The target was a PH domain-containing protein from Halobacteria, possibly just one domain of it.

Target sequence: MVVDTGEEQKRTLVYREIIDRFWILWLMIEVRHDSVAVRLSPFQRSFRQISFREIDDIRITTYSSTTYDGWHWGLRRSSGGDTVYRLRGSRGVELVLTTGTRIFIGTQQPADLKAAITRAMESERAVE

Starting antibody Fv, numbered sequentially along each chain: VH: QVQLQQSRAELARPGASVKMSCKASGYTSTDDLAQWVKQRPGQALEWIGYIDLEEDEIKNNQKFKDKATLTADKSSSTAYMQLSSLTSDDSAVYYCARRMKRPQYWGQGTTLTVSS VL: DIVLTQSPAILSVTPGDSVSLSCRASQSVDYYFHWYQQRSHESPRLLITYTYVRQSGIPSRFSGNGSGTDFTLNINSVETEDFGMYFCQQSDSTPWTFGGGTKLEIK

The two are predicted to dock like this:
Amino acid sequence: MVVDTGEEQKRTLVYREIIDRFWILWLMIEVRHDSVAVRLSPFQRSFRQISFREIDDIRITTYSSTTYDGWHWGLRRSSGGDTVYRLRGSRGVELVLTTGTRIFIGTQQPADLKAAITRAMESERAVE
Amino acid sequence: QVQLQQSRAELARPGASVKMSCKASGYTSTDDLAQWVKQRPGQALEWIGYIDLEEDEIKNNQKFKDKATLTADKSSSTAYMQLSSLTSDDSAVYYCARRMKRPQYWGQGTTLTVSS
Amino acid sequence: DIVLTQSPAILSVTPGDSVSLSCRASQSVDYYFHWYQQRSHESPRLLITYTYVRQSGIPSRFSGNGSGTDFTLNINSVETEDFGMYFCQQSDSTPWTFGGGTKLEIK
């Protein structure tokens, strides 16, 4: 078994949130020193990392079925690459990527998540 | 232990309405989604819709939009389905299933017979 | 609506046999796919949810696999209590839909 190299990145976490629904579905959200990482168990074995360099905009918004190709719990990916990670409620943080692709991350703490991403991005730029 | 109790069998005339219930007991959860399913004898299951008690959202199969109305009473943990304008095609067993914590629970079914 | 086509319609087996039940979706449903058992005169019972996840209390002889459009329920060493109807269901898109069923019967 390959050891998860994310062990060191977890030591530098700025923010972590775990949302579960129906006890089978887990959405884990991490803000790391250089990225936002999301994983939806059991469908993903590893985190998807979204580098801060890929992010153009961060918005607090409400999930809508007309925006993200229908109503869905869990992970939904559109043909254009837009992605929804959602288990509870309709509020979340939308990441607009440099490609124009949007990633919606459902969270119980949208203001805290956005603030954590913003602070981590500022800190990354300062070190560079 | 979670128990789902559906309302008793119904005999109705064409054109009438009936309201069925599905009560959960022995459990409280923030994850409570009640779905309703129709099964005619010897046939497959047909999805009518769900009501998400946590999110206060209803989704209906369009086929049943004017036939079935889903409601719930959170304080008694009871989901309801009203069938209107009954015809003989509505004669079936109607199940409710509640996805809460573990496991998914099904009621015993409510048999509806519509006859003139 | 997403159509689920189950095959075969009937499987006749002897206890101890291993079997696979197939369900094909008319379009991709990712992994939002579920298997149910319905014994004679009983309510349906969830066996497998999200393609692979066995419900609490379901014996390990039941397993699921597949993705997208093609899904399989495996039963290793069929036991006498396993005879009955098996239905697949998708929950990727509303309306949620069920397959027509496979009857597992004793040979």
């Amino acid at each position: 078994m390959v050891v998860d190299t994310g062990e060191e990145q977890k030591r530098t976490l700025v923010y972590r949130e775990i949302i579960d629904r129906f006890w089978i579905l887990w959405l884990m959200i991490e803000v790391r020193h250089d990225s936002v990482a999301v994983r939806l168990s059991p469908f993903q074995r590893s985190f998807r990392q979204i580098s801060f360099r890929e992010i153009d905009d961060i918005r607090i918004t409400t999930y809508s079925s007309t925006t993200y190709d229908g109503w869905h719990w869990g992970l939904r990916r559109s043909s254009g690459g837009d992605t929804v990670y959602r288990l509870r409620g309709s509020r979340g943080v939308e990441l607009v990527l440099t490609t124009g692709t949007r990633i919606f991350i459902g969270t119980q703490q949208p203001a805290d998540l956005k603030a954590a991403i913003t602070r981590a991005m500022e800190s990354e730029r300062a070190v560079e | 232990q979670v128990q789902l109790q559906q309302s008793r069998a119904e005999l109705a005339r064409p054109g009438a309405s009936v309201k069925m219930s599905c009560k959960a007991s022995g459990y409280t959860s923030t994850d409570d989604l009640a779905q309703w399913v129709k099964q005619r004898p010897g046939q497959a299951l047909e999805w009518i819709g769900y009501i998400d008690l946590e999110e206060d959202e209803i989704k209906n199969n369009q086929k049943f939009k004017d036939k079935a109305t889903l409601t719930a009473d959170k304080s008694s943990s009871t989901a309801y389905m009203q069938l209107s304008s009954l015809t003989s095609d509505d004669s079936a067993v109607y199940y409710c299933a509640r996805r809460m914590k573990r496991p998914q629970y099904w009621g015993q079914g409510t048999t509806l017979t519509v006859s003139s | 609506d997403i159509v689920l086509t189950q095959s075969p319609a009937i499987l006749s087996v002897t206890p101890g046999d291993s079997v696979s039940l197939s369900c094909r979706a008319s379009q991709s449903v990712d992994y939002y796919f579920h298997w149910y058992q319905q014994r004679s005169h009983e309510s349906p019972r969830l066996l497998i949810t999200y393609t692979y996840v066995r419900q609490s209390g379901i014996p390990s002889r039941f397993s699921g696999n597949g993705s997208g459009t093609d899904f399989t329920l495996n039963i290793n060493s069929v036991e006498t209590e396993d005879f009955g109807m098996y239905f697949c269901q998708q929950s990727d898109s509303t309306p949620w839909t069920f397959g027509g069923g496979t009857k597992l019967e004793i040979k």

Every structure and every effect on binding described here was computed, and none was measured.

The first step was H:E57→I + H:M100→L, and predicted binding came out stronger. (H: and L: mark the antibody's heavy and light chains; residues without a prefix are the target's.) In CDR-H2, H:E57 had only grazed W71, and the isoleucine made no lasting contact. In CDR-H3, H:M100 had brushed F22, while the leucine brushed W23 instead. Such faint contacts did not explain the gain, and neither swap could be credited alone. Both went into the working design, the best so far and the basis for the next step.

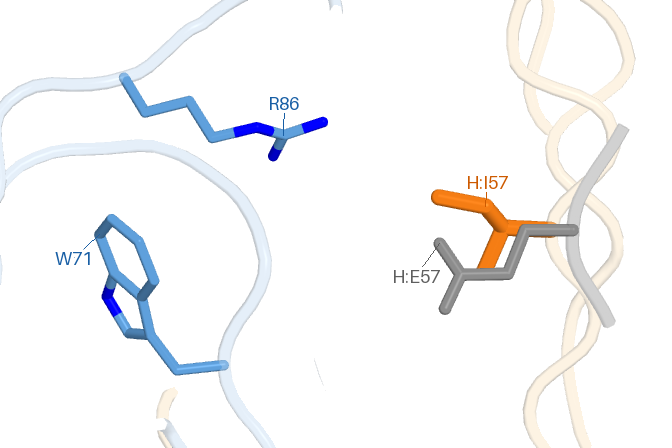
H:E57→I is shown with W71 and R86, the old side chain in gray, the new one in orange and the target's residues in blue. Throughout, dashed lines are the polar contacts of just the one model drawn; a bond that most other predictions lack is treated as absent in the text.

Next came H:E55→I, which made predicted binding much weaker. This CDR-H2 glutamate had formed salt bridges with R21 and R86 and a hydrogen bond to the backbone of G89. Isoleucine could offer neither the charge nor a hydrogen-bonding side chain, and the variant could not be placed reliably on the target. The likely lesson was that this arginine-rich patch needed an acidic partner. H:E55 stayed.

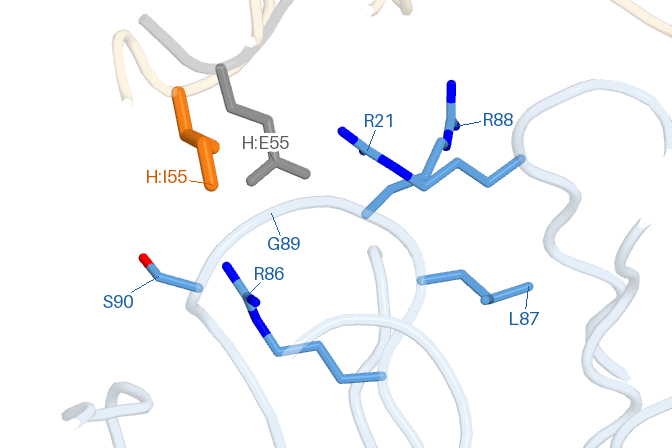
H:E55→I is shown with R21, R86, R88 and G89.

With H:R99→F, predicted binding was essentially unchanged. The arginine, in CDR-H3, had rested against F22, and the phenylalanine did the same. An arginine's long stem and flat tip can both lie against an aromatic ring, so this contact probably owed more to surface than to charge. The working design kept its arginine.

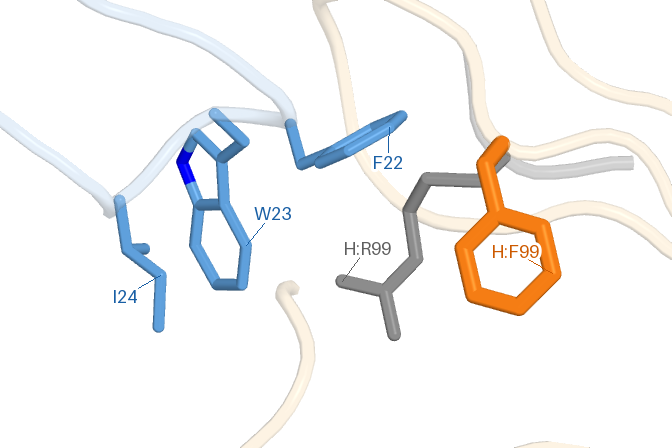
H:R99→F is shown with F22, W23 and I24.

The pair H:D52→G + H:R99→L weakened predicted binding. H:D52, in CDR-H2, had held a salt bridge with R21, which glycine could not make, and leucine offered F22 a shorter side chain than arginine had. No dependable model of the complex emerged. Losing the salt bridge was a plausible cause, but this step could not separate the swaps, and both were dropped.

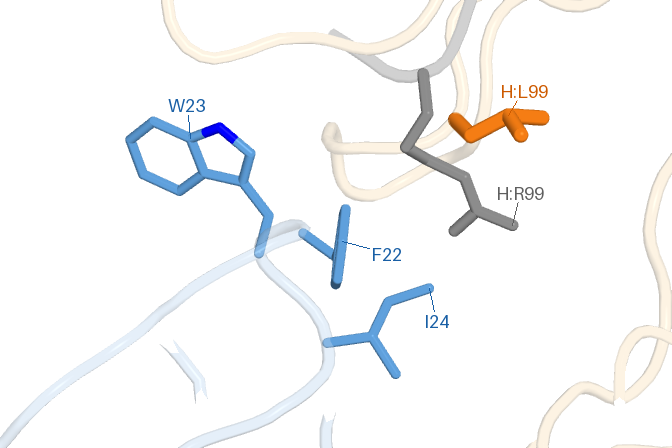
H:R99→L is shown with F22, W23 and I24.

For H:K101→R, predicted binding was weaker. This CDR-H3 lysine had been linked to W23 by a hydrogen bond involving backbone, and with arginine the binding arrangement became uncertain. The positive charge was preserved, so charge alone apparently did not suffice. The broader tip of arginine may have fitted poorly where the loop approached the target. The lysine remained.

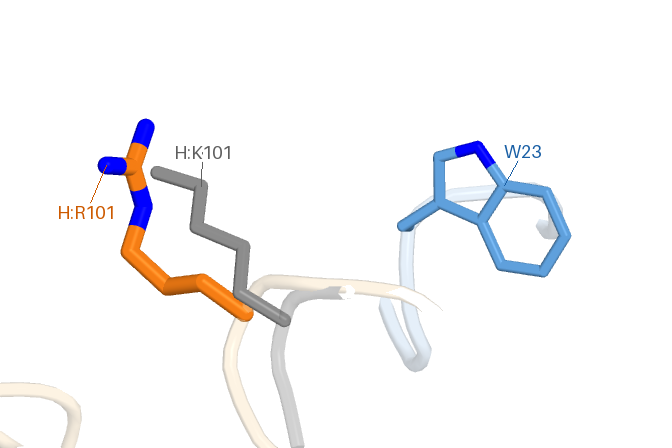
H:K101→R is shown with W23.

H:Y50→T left predicted binding about where it was. The CDR-H2 tyrosine had leaned on W73, whereas the small threonine only skimmed W71. Around it, H:L33 picked up W71 and H:K101 settled against W23, but L:Y32 lost F43, L:W96 lost W73, and H:D31 came close to the like-charged D20. These gains and losses may have cancelled, suggesting that a ring was not essential here. The swap was not kept.

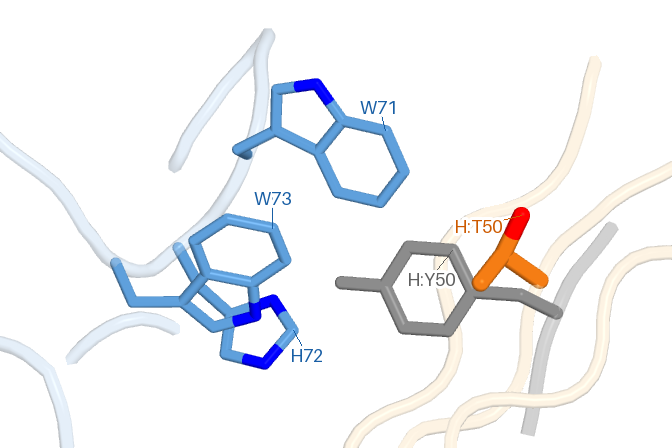
H:Y50→T is shown with W71, H72 and W73.

Predicted binding grew weaker with H:K59→Y. In the working design this CDR-H2 lysine had no persistent contact with the target, and the tyrosine variant gave no trustworthy binding arrangement. The contacts therefore offered no explanation, and H:K59 was retained.

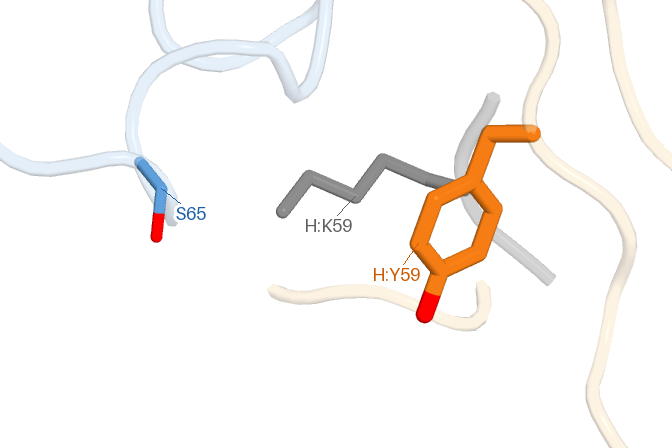
H:K59→Y is shown with S65.

The step H:L33→Y made no appreciable difference to predicted binding. In CDR-H1, the leucine had sat against F22 and W73, and the tyrosine touched the same rings. H:K101 gained packing with W23 and H:R102 with I24, while L:W96 lost W73 and H:D31 drew near the negative charge of D20. Either an aliphatic or an aromatic side chain seemed able to cover this spot, so the working design went on with leucine.

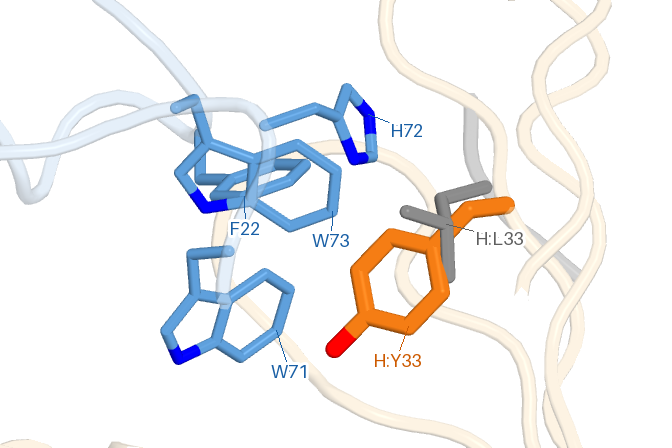
H:L33→Y is shown with F22, W71, H72 and W73.

After H:D31→Y + H:K101→M, predicted binding was far weaker. H:D31, in CDR-H1, had made salt bridges with R21 and R88 and a hydrogen bond to the backbone of F22, while H:K101 had its hydrogen bond with W23. Both charges disappeared, and the model no longer settled on a convincing complex. A bulky, neutral tyrosine was probably a poor substitute for a carboxylate among arginines. However, H:K101 had already proved sensitive to replacement, so the blame could not be assigned. Neither swap was carried forward.

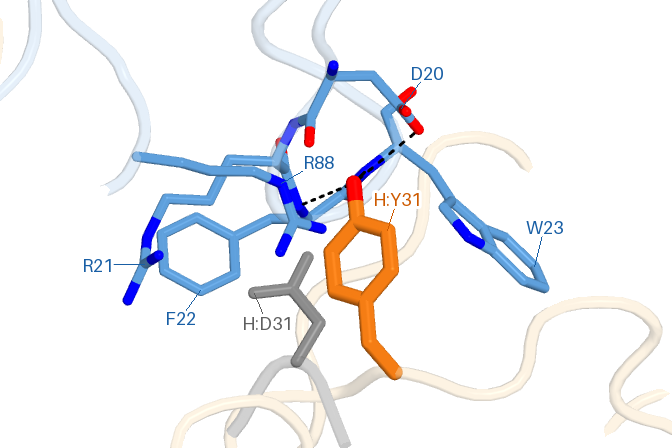
H:D31→Y is shown with D20, R21, F22 and R88.

On the light chain, L:Y50→W gave much the same predicted binding. The CDR-L2 tyrosine had covered a hydrophobic patch formed by I24, L25 and F43. Tryptophan kept L25 and F43 but gave up I24. The patch seemed to accept either aromatic, with no reward for the larger one, and the tyrosine stayed.

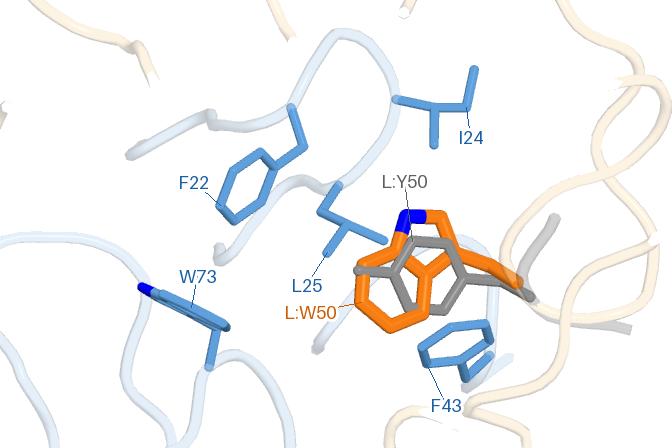
L:Y50→W is shown with I24, L25 and F43.

Combining H:R99→Y + L:F33→L led to weaker predicted binding. H:R99 had lain against F22, whereas L:F33, in CDR-L1, had no stable contact with the target, and the variant's placement was uncertain. Since phenylalanine had been tolerated at H:99, an aromatic ring as such was an unlikely cause. The added hydroxyl might have been unwelcome, or the light-chain swap might have disturbed the support of its loop. Both were set aside.

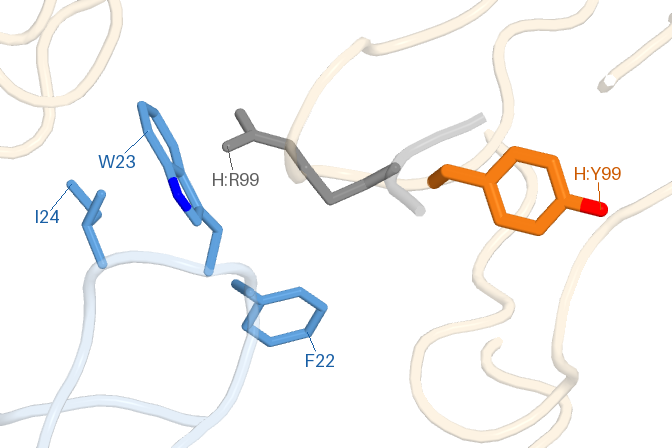
H:R99→Y is shown with F22, W23 and I24.

With H:P103→G, predicted binding became much stronger. Proline and glycine alike made only glancing contact with W23 from this CDR-H3 position, and the new interactions appeared elsewhere. H:K101 gained a salt bridge with D20 and a backbone-to-backbone hydrogen bond with W23, and L:Y50 gained a hydrogen bond to W73. Proline restricts the backbone while glycine frees it, so the swap probably let the loop take a shape better matched to the target. It joined the working design.

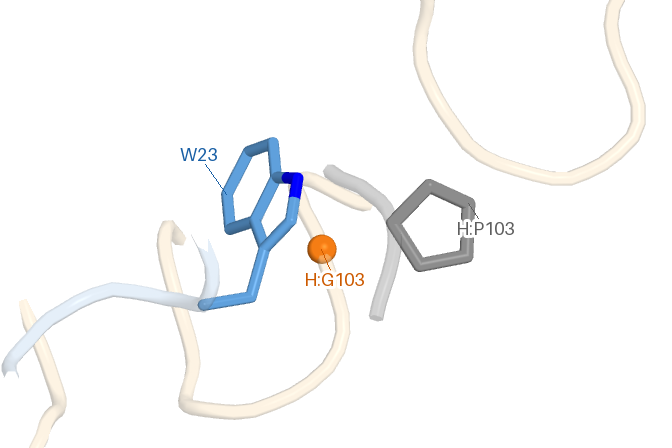
H:P103→G is shown with W23.

At the neighboring position, H:Q104→E strengthened predicted binding. Glutamine and glutamate both did little more than brush W23, so the contacts did not account for the result. The swap added a negative charge with almost no change in size, which might have suited the arginine-rich site at longer range. It too was carried forward.

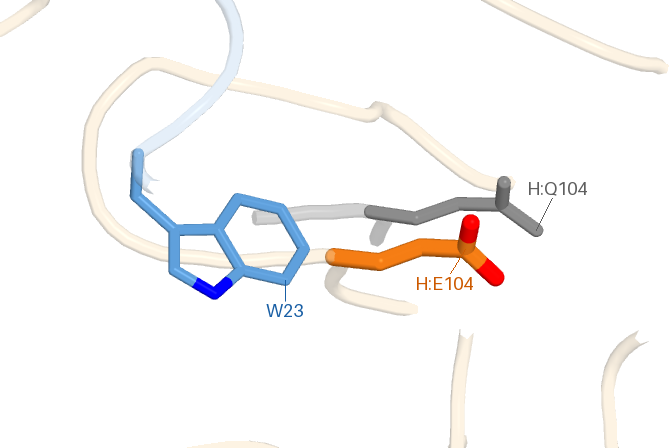
H:Q104→E is shown with W23.

H:D52→S resulted in weaker predicted binding. The aspartate's salt bridge with R21 gave way to a marginal contact from serine. H:E55 took up a salt bridge with R21 but lost its hydrogen bond to the backbone of G89. Together with the earlier variant containing glycine here, this suggested that H:52 needed its own negative charge and that a neighbor could not fully stand in. The aspartate was kept.

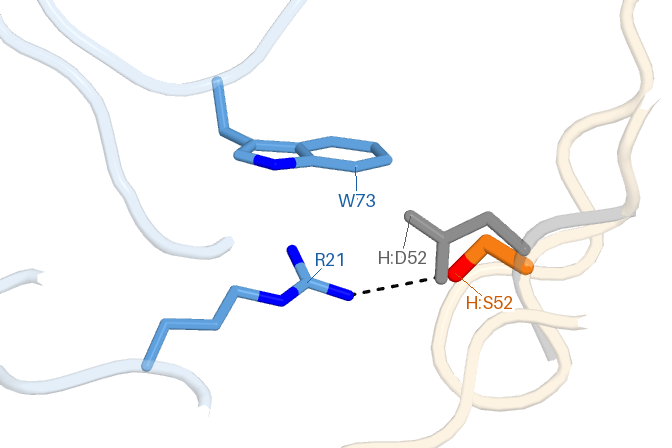
H:D52→S is shown with R21 and W73.

The best design overall carried H:E57→I + H:M100→L + H:P103→G + H:Q104→E. Its predicted binding was much stronger than that of the starting antibody, although the modelled interface was only moderately certain.

Final design: VH: QVQLQQSRAELARPGASVKMSCKASGYTSTDDLAQWVKQRPGQALEWIGYIDLEEDIIKNNQKFKDKATLTADKSSSTAYMQLSSLTSDDSAVYYCARRLKRGEYWGQGTTLTVSS VL: DIVLTQSPAILSVTPGDSVSLSCRASQSVDYYFHWYQQRSHESPRLLITYTYVRQSGIPSRFSGNGSGTDFTLNINSVETEDFGMYFCQQSDSTPWTFGGGTKLEIK

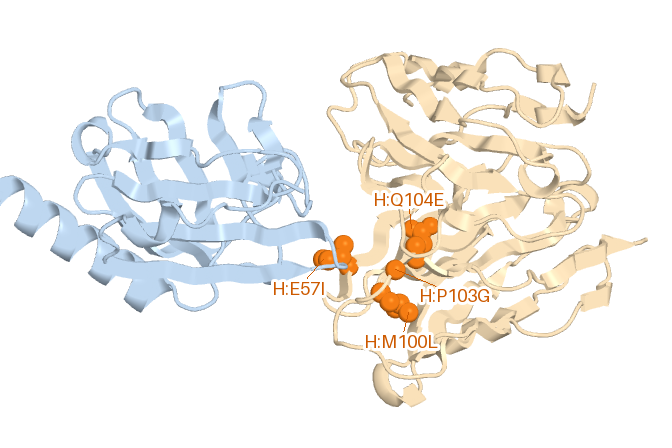
The whole final complex is shown with the target in pale blue, the binder in pale orange and the side chains that differ from the start as orange spheres.

What the predictions favored, first, was acid facing the target's arginines. In the final model, H:D31, H:D52, H:E54 and H:E55 met the cluster of R21, R86 and R88, and L:D92 paired with R76. Single swaps supported this most directly at H:52 and H:55.

Second, they favored hydrophobic cover for the exposed nonpolar residues: H:L33 and H:R99 on F22, H:L33 and L:W96 on W73, H:I57 and H:K59 on W71, and L:Y31, L:Y32 and L:Y50 around F43, with L:Y50 also reaching I24 and L25. Larger or more aromatic side chains at H:33, H:99 and L:50 brought no predicted benefit.

Third, they favored a CDR-H3 with lysine at H:101, reaching D20 and the backbone of W23, along with glycine at H:103 and glutamate at H:104. The things to avoid were neutral replacements in the acidic cluster, arginine at H:101, tyrosine at H:59 and the rigid proline at H:103.